The site on this cyclin-like domain-containing protein from Bilateria poses a problem of mixed chemistry. It is largely helical, with aromatic and aliphatic side chains lying among charged groups of both signs, so a binder has to cover nonpolar surface without stranding a charge.

Target sequence: MEKKKPKLSWPCWYYDKADLKKTPSLADGVPAETEARYRREGPRFIFDMGTRLGLHHDTIATAIVFFHRFYMFHSFKLFPRHITATCCLFLAGKVEETPKKCKDLIKVARG

The binder is a 113-residue nanobody, numbered sequentially along the chain rather than by an antibody scheme.

Starting sequence: DVQLQASGGGSVQAGGSLRLSCVASQNLLDLFIMGWYRQVPGSQRERVALIYDDMSFYAGSVEGRFTISRDNAKNSIYLQMNNLKPEDSAVYYCRASLLGRYWGQGTQVTVSS

The two are predicted to dock like this:
């Protein structure tokens, strides 16, 4: 039985535990414990901000996927987690056709 | 595919309590935004509660009376519904969203005055 299912394992979600040991953040000297914390905090920020903005459940979920994928290719040291999270929500809104103005997203992220 | 099985509906008098359960077929509940929705005939489904990690969100009409919770070991979420009112009568659906949109079968909740 395959452990991977296509609907749950599309490219940005295929990463396993071994991939998390070879991230750009680790290469930049971010401690593993710090990266794990950031990977938990980002999605929580996205959920909180997305619900405050009244965004669709699906838009929030897509933004969380974008956040995880981004940090498989980029370092938390170079890209602050809250700014990336806000951008992920904006991009998810364009994809799910529930757009919000950048000003509105920045205002919620600061509050 | 994630399959969701909702249960725990039934009939209760106003002021009573019910606990809904939703069991997922996949051990990935901590990765999903999970939630409960409800629908009365002739209306669109409305969001009742969402949960992600240890965070939750509630519709204003149920806040303080309903509690959503998650048990990752049992691949389940729950909705504890206290102080039920006739306007809470509906078919309740659980939902999961991450890479797709997954609905469970509905479970009927009927609150009599």
């Amino acid at each position: 039985m395959e452990k991977k299912k296509p609907k749950l394992s599309w490219p940005c979600w295929y990463y396993d535990k071994a991939d998390l040991k070879k991230t750009p953040s680790l290469a930049d000297g971010v401690p593993a414990e710090t990266e794990a914390r950031y990977r938990r905090e980002g999605p929580r920020f996205i959920f909180d901000m997305g619900t405050r903005l009244g965004l669709h459940h699906d838009t929030i979920a897509t933004a969380i996927v974008f956040f995880h994928r981004f940090y498989m290719f980029h370092s938390f040291k170079l890209f602050p987690r809250h700014i990336t999270a806000t951008c992920c929500l904006f991009l998810a809104g364009k994809v799910e056709e529930t757009p919000k103005k950048c000003k509105d997203l920045i205002k919620v992220a600061r509050g | 595919d994630v399959q969701l099985q909702a249960s725990g509906g039934g009939s209760v008098q106003a002021g009573g309590s019910l606990r809904l359960s939703c069991v997922a077929s996949q051990n990935l509940l901590d990765l999903f935004i999970m939630g409960w929705y409800r629908q009365v005939p002739g209306s669109q489904r409305e969001r009742v509660a969402l949960i992600y990690d240890d965070m939750s969100f509630y519709a204003g009409s149920v806040e303080g009376r309903f509690t959503i919770s998650r048990d990752n070991a049992k691949n389940s979420i729950y909705l504890q519904m206290n102080n039920l009112k006739p306007e809470d009568s509906a078919v309740y659906y659980c939902r999961a969203s991450l890479l797709g949109r997954y609905w469970g079968q509905g479970t009927q909740v009927t609150v009599s005055s």

All structures and binding outcomes here are computed, not measured. Each variant carries one substitution and is compared with the parent sequence, the best design up to that point.

## Q26E in CDR1

Computationally, the binder carrying Q26E binds less well than the parent sequence. Its Gln26 makes no consistent contact with the target, and the glutamate variant cannot be placed reliably. The substitution adds negative charge, but the contacts do not explain the decline.

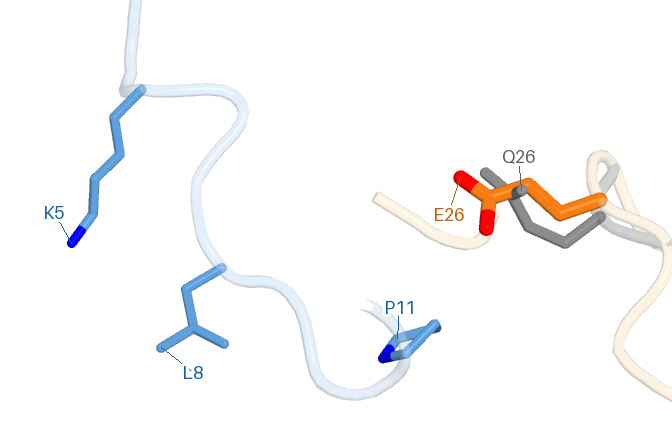
Q26E with target Lys5, Leu8 and Pro11, showing the old side chain in gray, the new one in orange and target residues in blue. These views use one predicted model apiece and draw its polar contacts as dashes; the text follows the consensus of the predictions, so the two can differ.

## Y102F in CDR3

Y102F is predicted to hurt binding. Binder Tyr102 has no stable partner on the target, yet removing its hydroxyl leaves the complex without a dependable model. The interface offers no explanation.

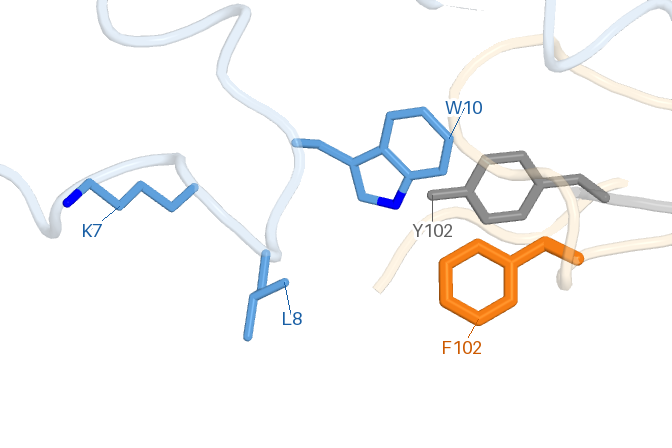
Y102F with target Lys7, Leu8 and Trp10.

## L31Y in CDR1

For L31Y, the computed consequence is no real difference in binding. Binder Leu31 only grazes target Trp13, whereas tyrosine rests against both Trp10 and Trp13. An aromatic ring suits these loop tryptophans, but the added contact brings no predicted advantage and is not kept.

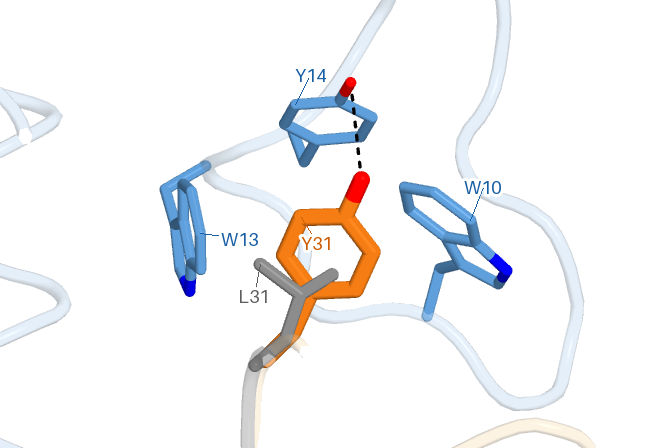
L31Y with target Trp10, Trp13 and Tyr14.

## L98E in CDR3

With L98E, the predicted outcome is a decline in binding. Binder Leu98 lies against target Trp13 and Val65, and the variant has no trustworthy placement. A carboxylate would probably give up water here without finding a compensating partner among these nonpolar neighbors.

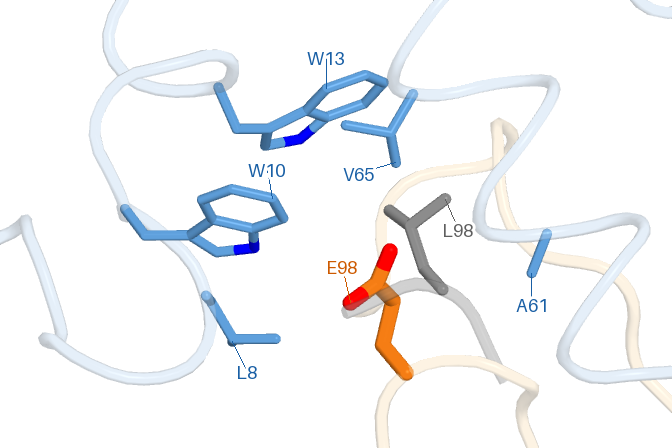
L98E overlaid on the parent pose, with target Trp10, Trp13, Ala61 and Val65.

## L50W in CDR2

Introduced into this binder, L50W is a predicted setback. Binder Leu50 fits against target Phe47 and His57, and with tryptophan no convincing complex emerges. The indole may be too large for the space beside those rings.

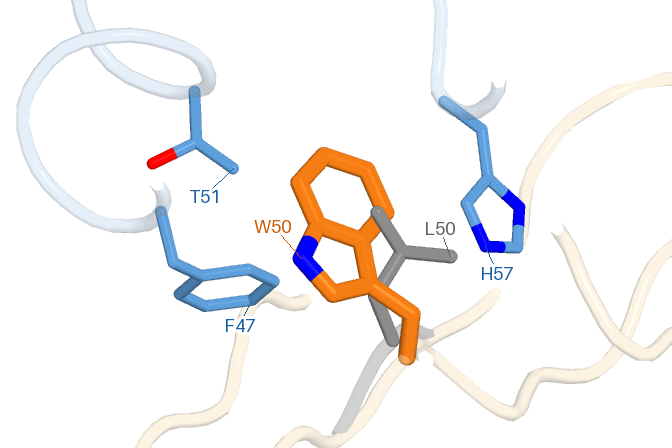
L50W overlaid on the parent pose, with target Phe47, Thr51 and His57.

## L99F in CDR3

The L99F variant is modelled to bind comparably to the parent sequence. Phenylalanine retains the leucine's contacts with target Trp13 and Val65 and also reaches Trp10. This patch appears to accept either hydrophobic side chain, and the binder keeps Leu99.

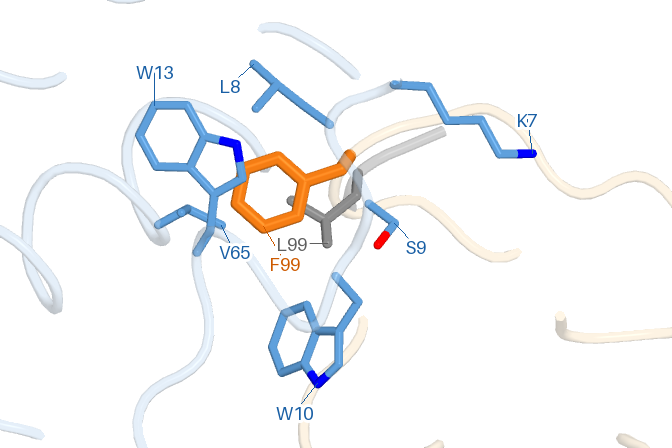
L99F with target Trp10, Trp13 and Val65.

## R101I in CDR3

R101I hurts predicted binding. Binder Arg101 forms salt bridges with target Asp58 and Glu96, and the isoleucine variant has no well-defined pose. A short hydrocarbon cannot pair with carboxylates, so the loss of charge complementarity is the likely cause.

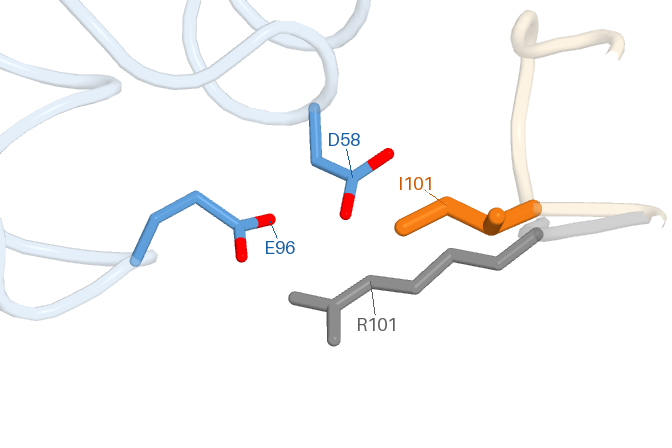
R101I overlaid on the parent pose, with target Asp58 and Glu96.

## L28Y in CDR1

For L28Y, the computed effect on complex formation is a loss. Binder Leu28 has no lasting contact with the target, and the variant's placement is uncertain. A bulkier residue might disturb the loop, but the contacts do not reveal a cause.

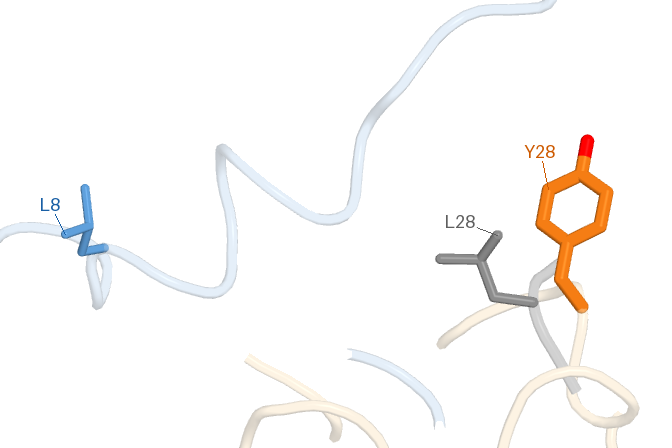
L28Y with target Leu8.

## D53R in CDR2

The change D53R leads to a decline in predicted binding. Binder Asp53 forms a salt bridge with target Arg44, and the arginine variant yields no reliable complex. Reversing the charge presumably turns an attraction into a repulsion.

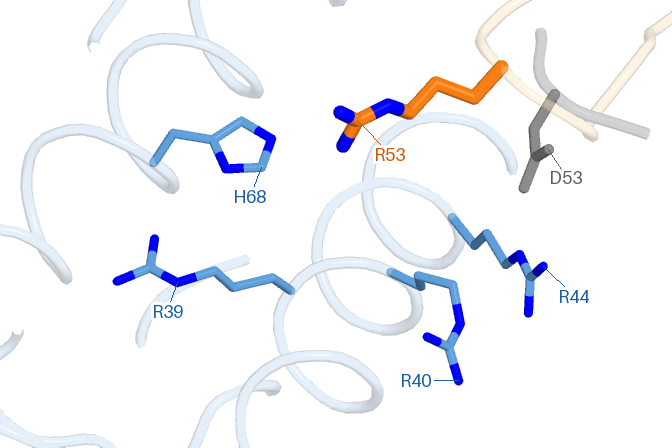
D53R with target Arg39, Arg40, Arg44 and His68.

## F57S in CDR2

Introduced into the binder, F57S is a predicted improvement. Binder Phe57 sits against target Thr51, and serine keeps that contact with far less bulk. A small polar residue may suit the threonine better than a phenyl ring does, though the unchanged partner leaves the reason open. This variant becomes the parent sequence.

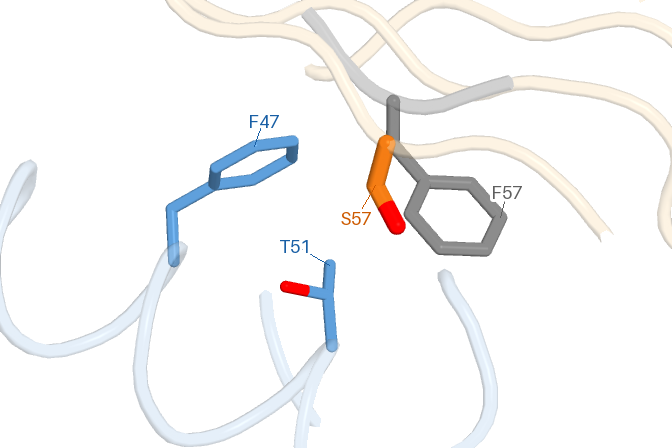
F57S with target Phe47 and Thr51.

## D53E in CDR2

Computationally, the binder carrying D53E binds about as well as the parent sequence. Glutamate preserves the salt bridge to target Arg44 and also lies along its side chain, while binder Leu98 loses contact with target Trp13. Together with D53R, this suggests that negative charge matters more than length here. The binder retains Asp53.

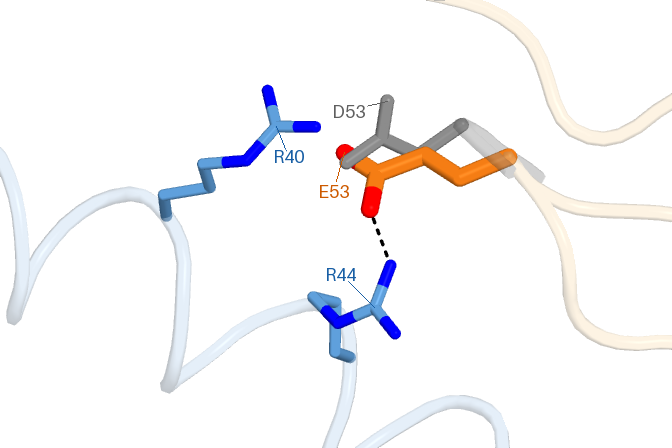
D53E with target Arg40 and Arg44.

## L50P in CDR2

L50P is computed to hurt binding. Proline still meets target Phe47 and His57, but binder Ile33 loses its backbone hydrogen bond to that histidine, and binder Arg95 no longer rests on it. New contacts, from binder Tyr37 to target His56 and from binder Arg47 to target Gly54, apparently do not compensate. Proline's constrained backbone may unsettle the surface that holds the histidine.

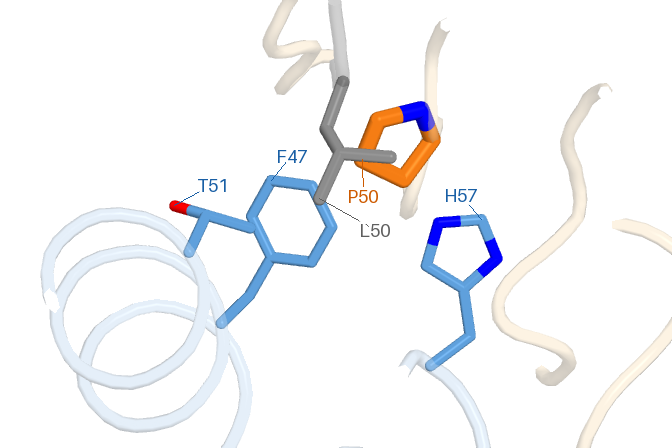
L50P with target Phe47, Thr51 and His57.

## M55Q in CDR2

For M55Q, the predicted consequence is weaker binding. Glutamine touches target Arg44 and Phe47 just as methionine does, so the difference probably lies in chemistry. A thioether is a better match than a polar amide for a phenyl ring and the aliphatic stem of an arginine.

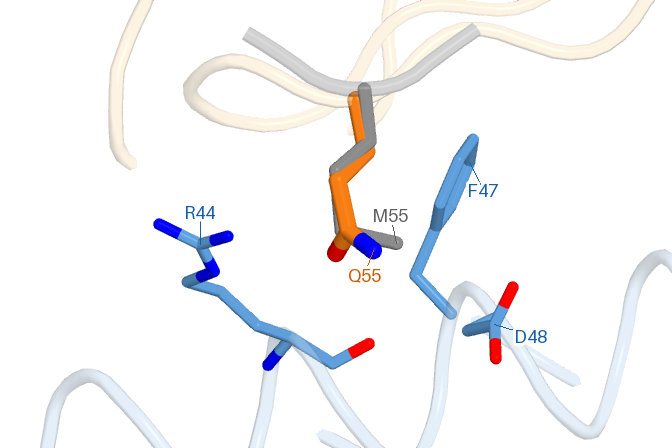
M55Q with target Arg44, Phe47 and Asp48.

## Y52W in CDR2

With Y52W, the outcome is a large decline in predicted binding. Binder Tyr52 nestles among target Pro43, Arg44, Phe47 and Ile64, and the tryptophan variant cannot be positioned with confidence. Both residues are aromatic, so the likely problem is fitting a wider ring system into a snug site.

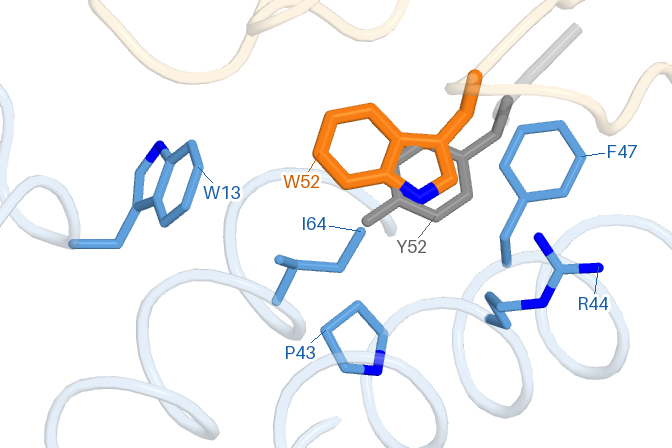
Y52W with target Trp13, Pro43, Arg44, Phe47 and Ile64.

## L98A in CDR3

In this binder, L98A is an improvement for predicted binding. Leucine leans on target Trp13 in the parent sequence, whereas alanine only brushes Ala61 and Val65. The leucine contact thus seems dispensable, which points to the added charge as the trouble with L98E. A small nonpolar residue may let the loop settle more easily. Ala98 joins Ser57 in the parent sequence.

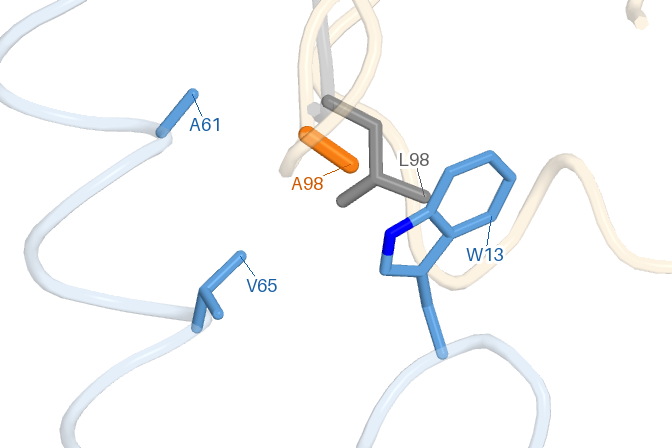
L98A with target Trp13, Ala61 and Val65.

## I33V in CDR1

The binder carrying I33V compares favorably with the parent sequence in computed binding. Valine keeps the contacts with target Phe47, His57 and Ala61 and the backbone hydrogen bond to His57, but no longer reaches Ile60 or Ile64. Trimming one carbon may relieve crowding against the helix while preserving a branched hydrophobic side chain. Val33 is carried forward.

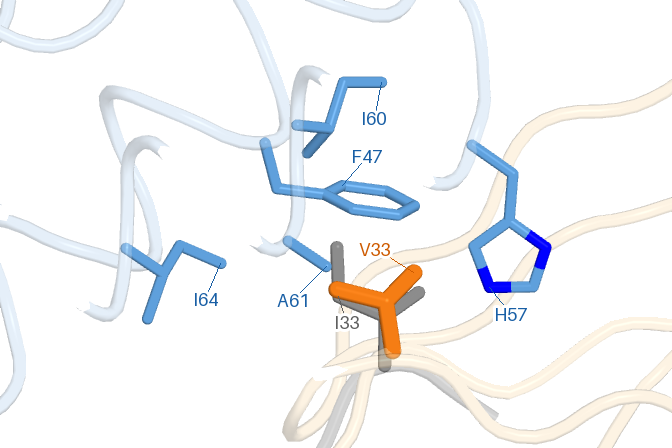
I33V with target Phe47, His57, Ile60, Ala61 and Ile64.

## S97T in CDR3

S97T hurts binding in the prediction. Binder Ser97 contacts target His57 and hydrogen bonds to Asp58. Threonine keeps these interactions, adds a hydrogen bond to His57 and presses against Asp58 and Ala61. Elsewhere, binder Leu31 gains contact with target Trp13 and binder Leu99 loses target Trp10. The extra methyl may displace the loop, although the richer local contacts do not themselves explain the decline.

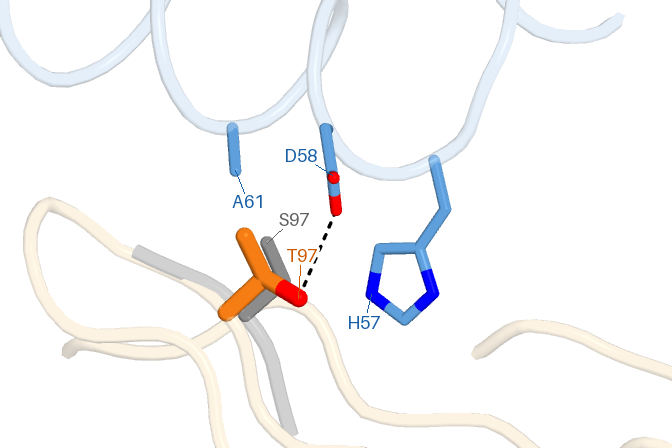
S97T with target His57, Asp58 and Ala61.

## L50W in the current parent

For L50W, now alongside Val33, Ser57 and Ala98, the computed effect on binding is a large loss. Tryptophan retains the leucine's partners, target Phe47 and His57, extends to Leu55, His56 and Ile60, and hydrogen bonds to His57. However, the whole binder shifts. Its Ser97 gains packing against target Asp58, but its Arg47 loses a hydrogen bond to the backbone of target Leu55, and its Asp53 no longer lies along target Arg44. The indole seems to make room by pushing the binder out of position.

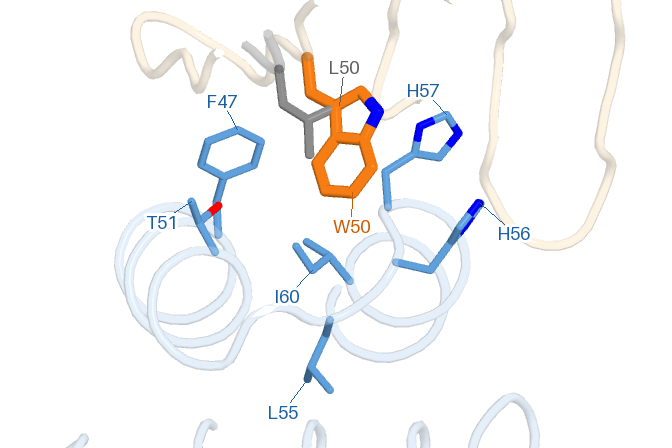
L50W with target Phe47, Thr51, Leu55, His56, His57 and Ile60.

## The resulting design

The best design overall combines F57S, L98A and I33V. It is predicted to bind far better than the starting nanobody, and its interface is modelled with confidence.

Final sequence: DVQLQASGGGSVQAGGSLRLSCVASQNLLDLFVMGWYRQVPGSQRERVALIYDDMSSYAGSVEGRFTISRDNAKNSIYLQMNNLKPEDSAVYYCRASALGRYWGQGTQVTVSS

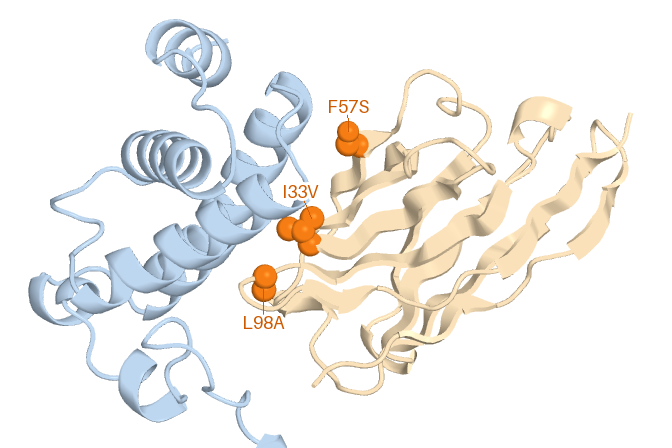
The whole final complex, with the target in pale blue, the binder in pale orange and the side chains changed by I33V, F57S and L98A as orange spheres.

## What this target wants

The predictions favor a closely fitted core around target Phe47 and His57. On the binder, this means a compact branched residue at position 33, leucine at 50, tyrosine at 52 and a flexible nonpolar side chain such as methionine at 55. Hydrogen bonds from binder Tyr37 and the Val33 backbone hold the target histidine, while binder Arg47 bonds to the backbone of target Leu55.

Around that core, the models favor matched charges. Binder Asp53 and Asp54 pair with target Arg44, and glutamate serves equally at 53. Binder Arg95 and Arg101 pair with target Asp58, and Arg101 also reaches target Glu96 and Thr62. Of these, only positions 53 and 101 are probed by substitution.

Small side chains are favored at binder positions 57 (serine), 97 (serine) and 98 (alanine). Positions 31 and 99, near the target's tryptophan loop, accept leucine or an aromatic residue with little predicted difference.

The predictions argue against tryptophan at binder positions 50 and 52, proline at 50, glutamine at 55, threonine at 97, glutamate at 98, positive charge at 53 and loss of the arginine at 101. Positions 26, 28 and 102 also call for caution despite lacking stable target contacts. Every substitution that is kept makes a side chain smaller, so the models appear to favor good fit over additional contact.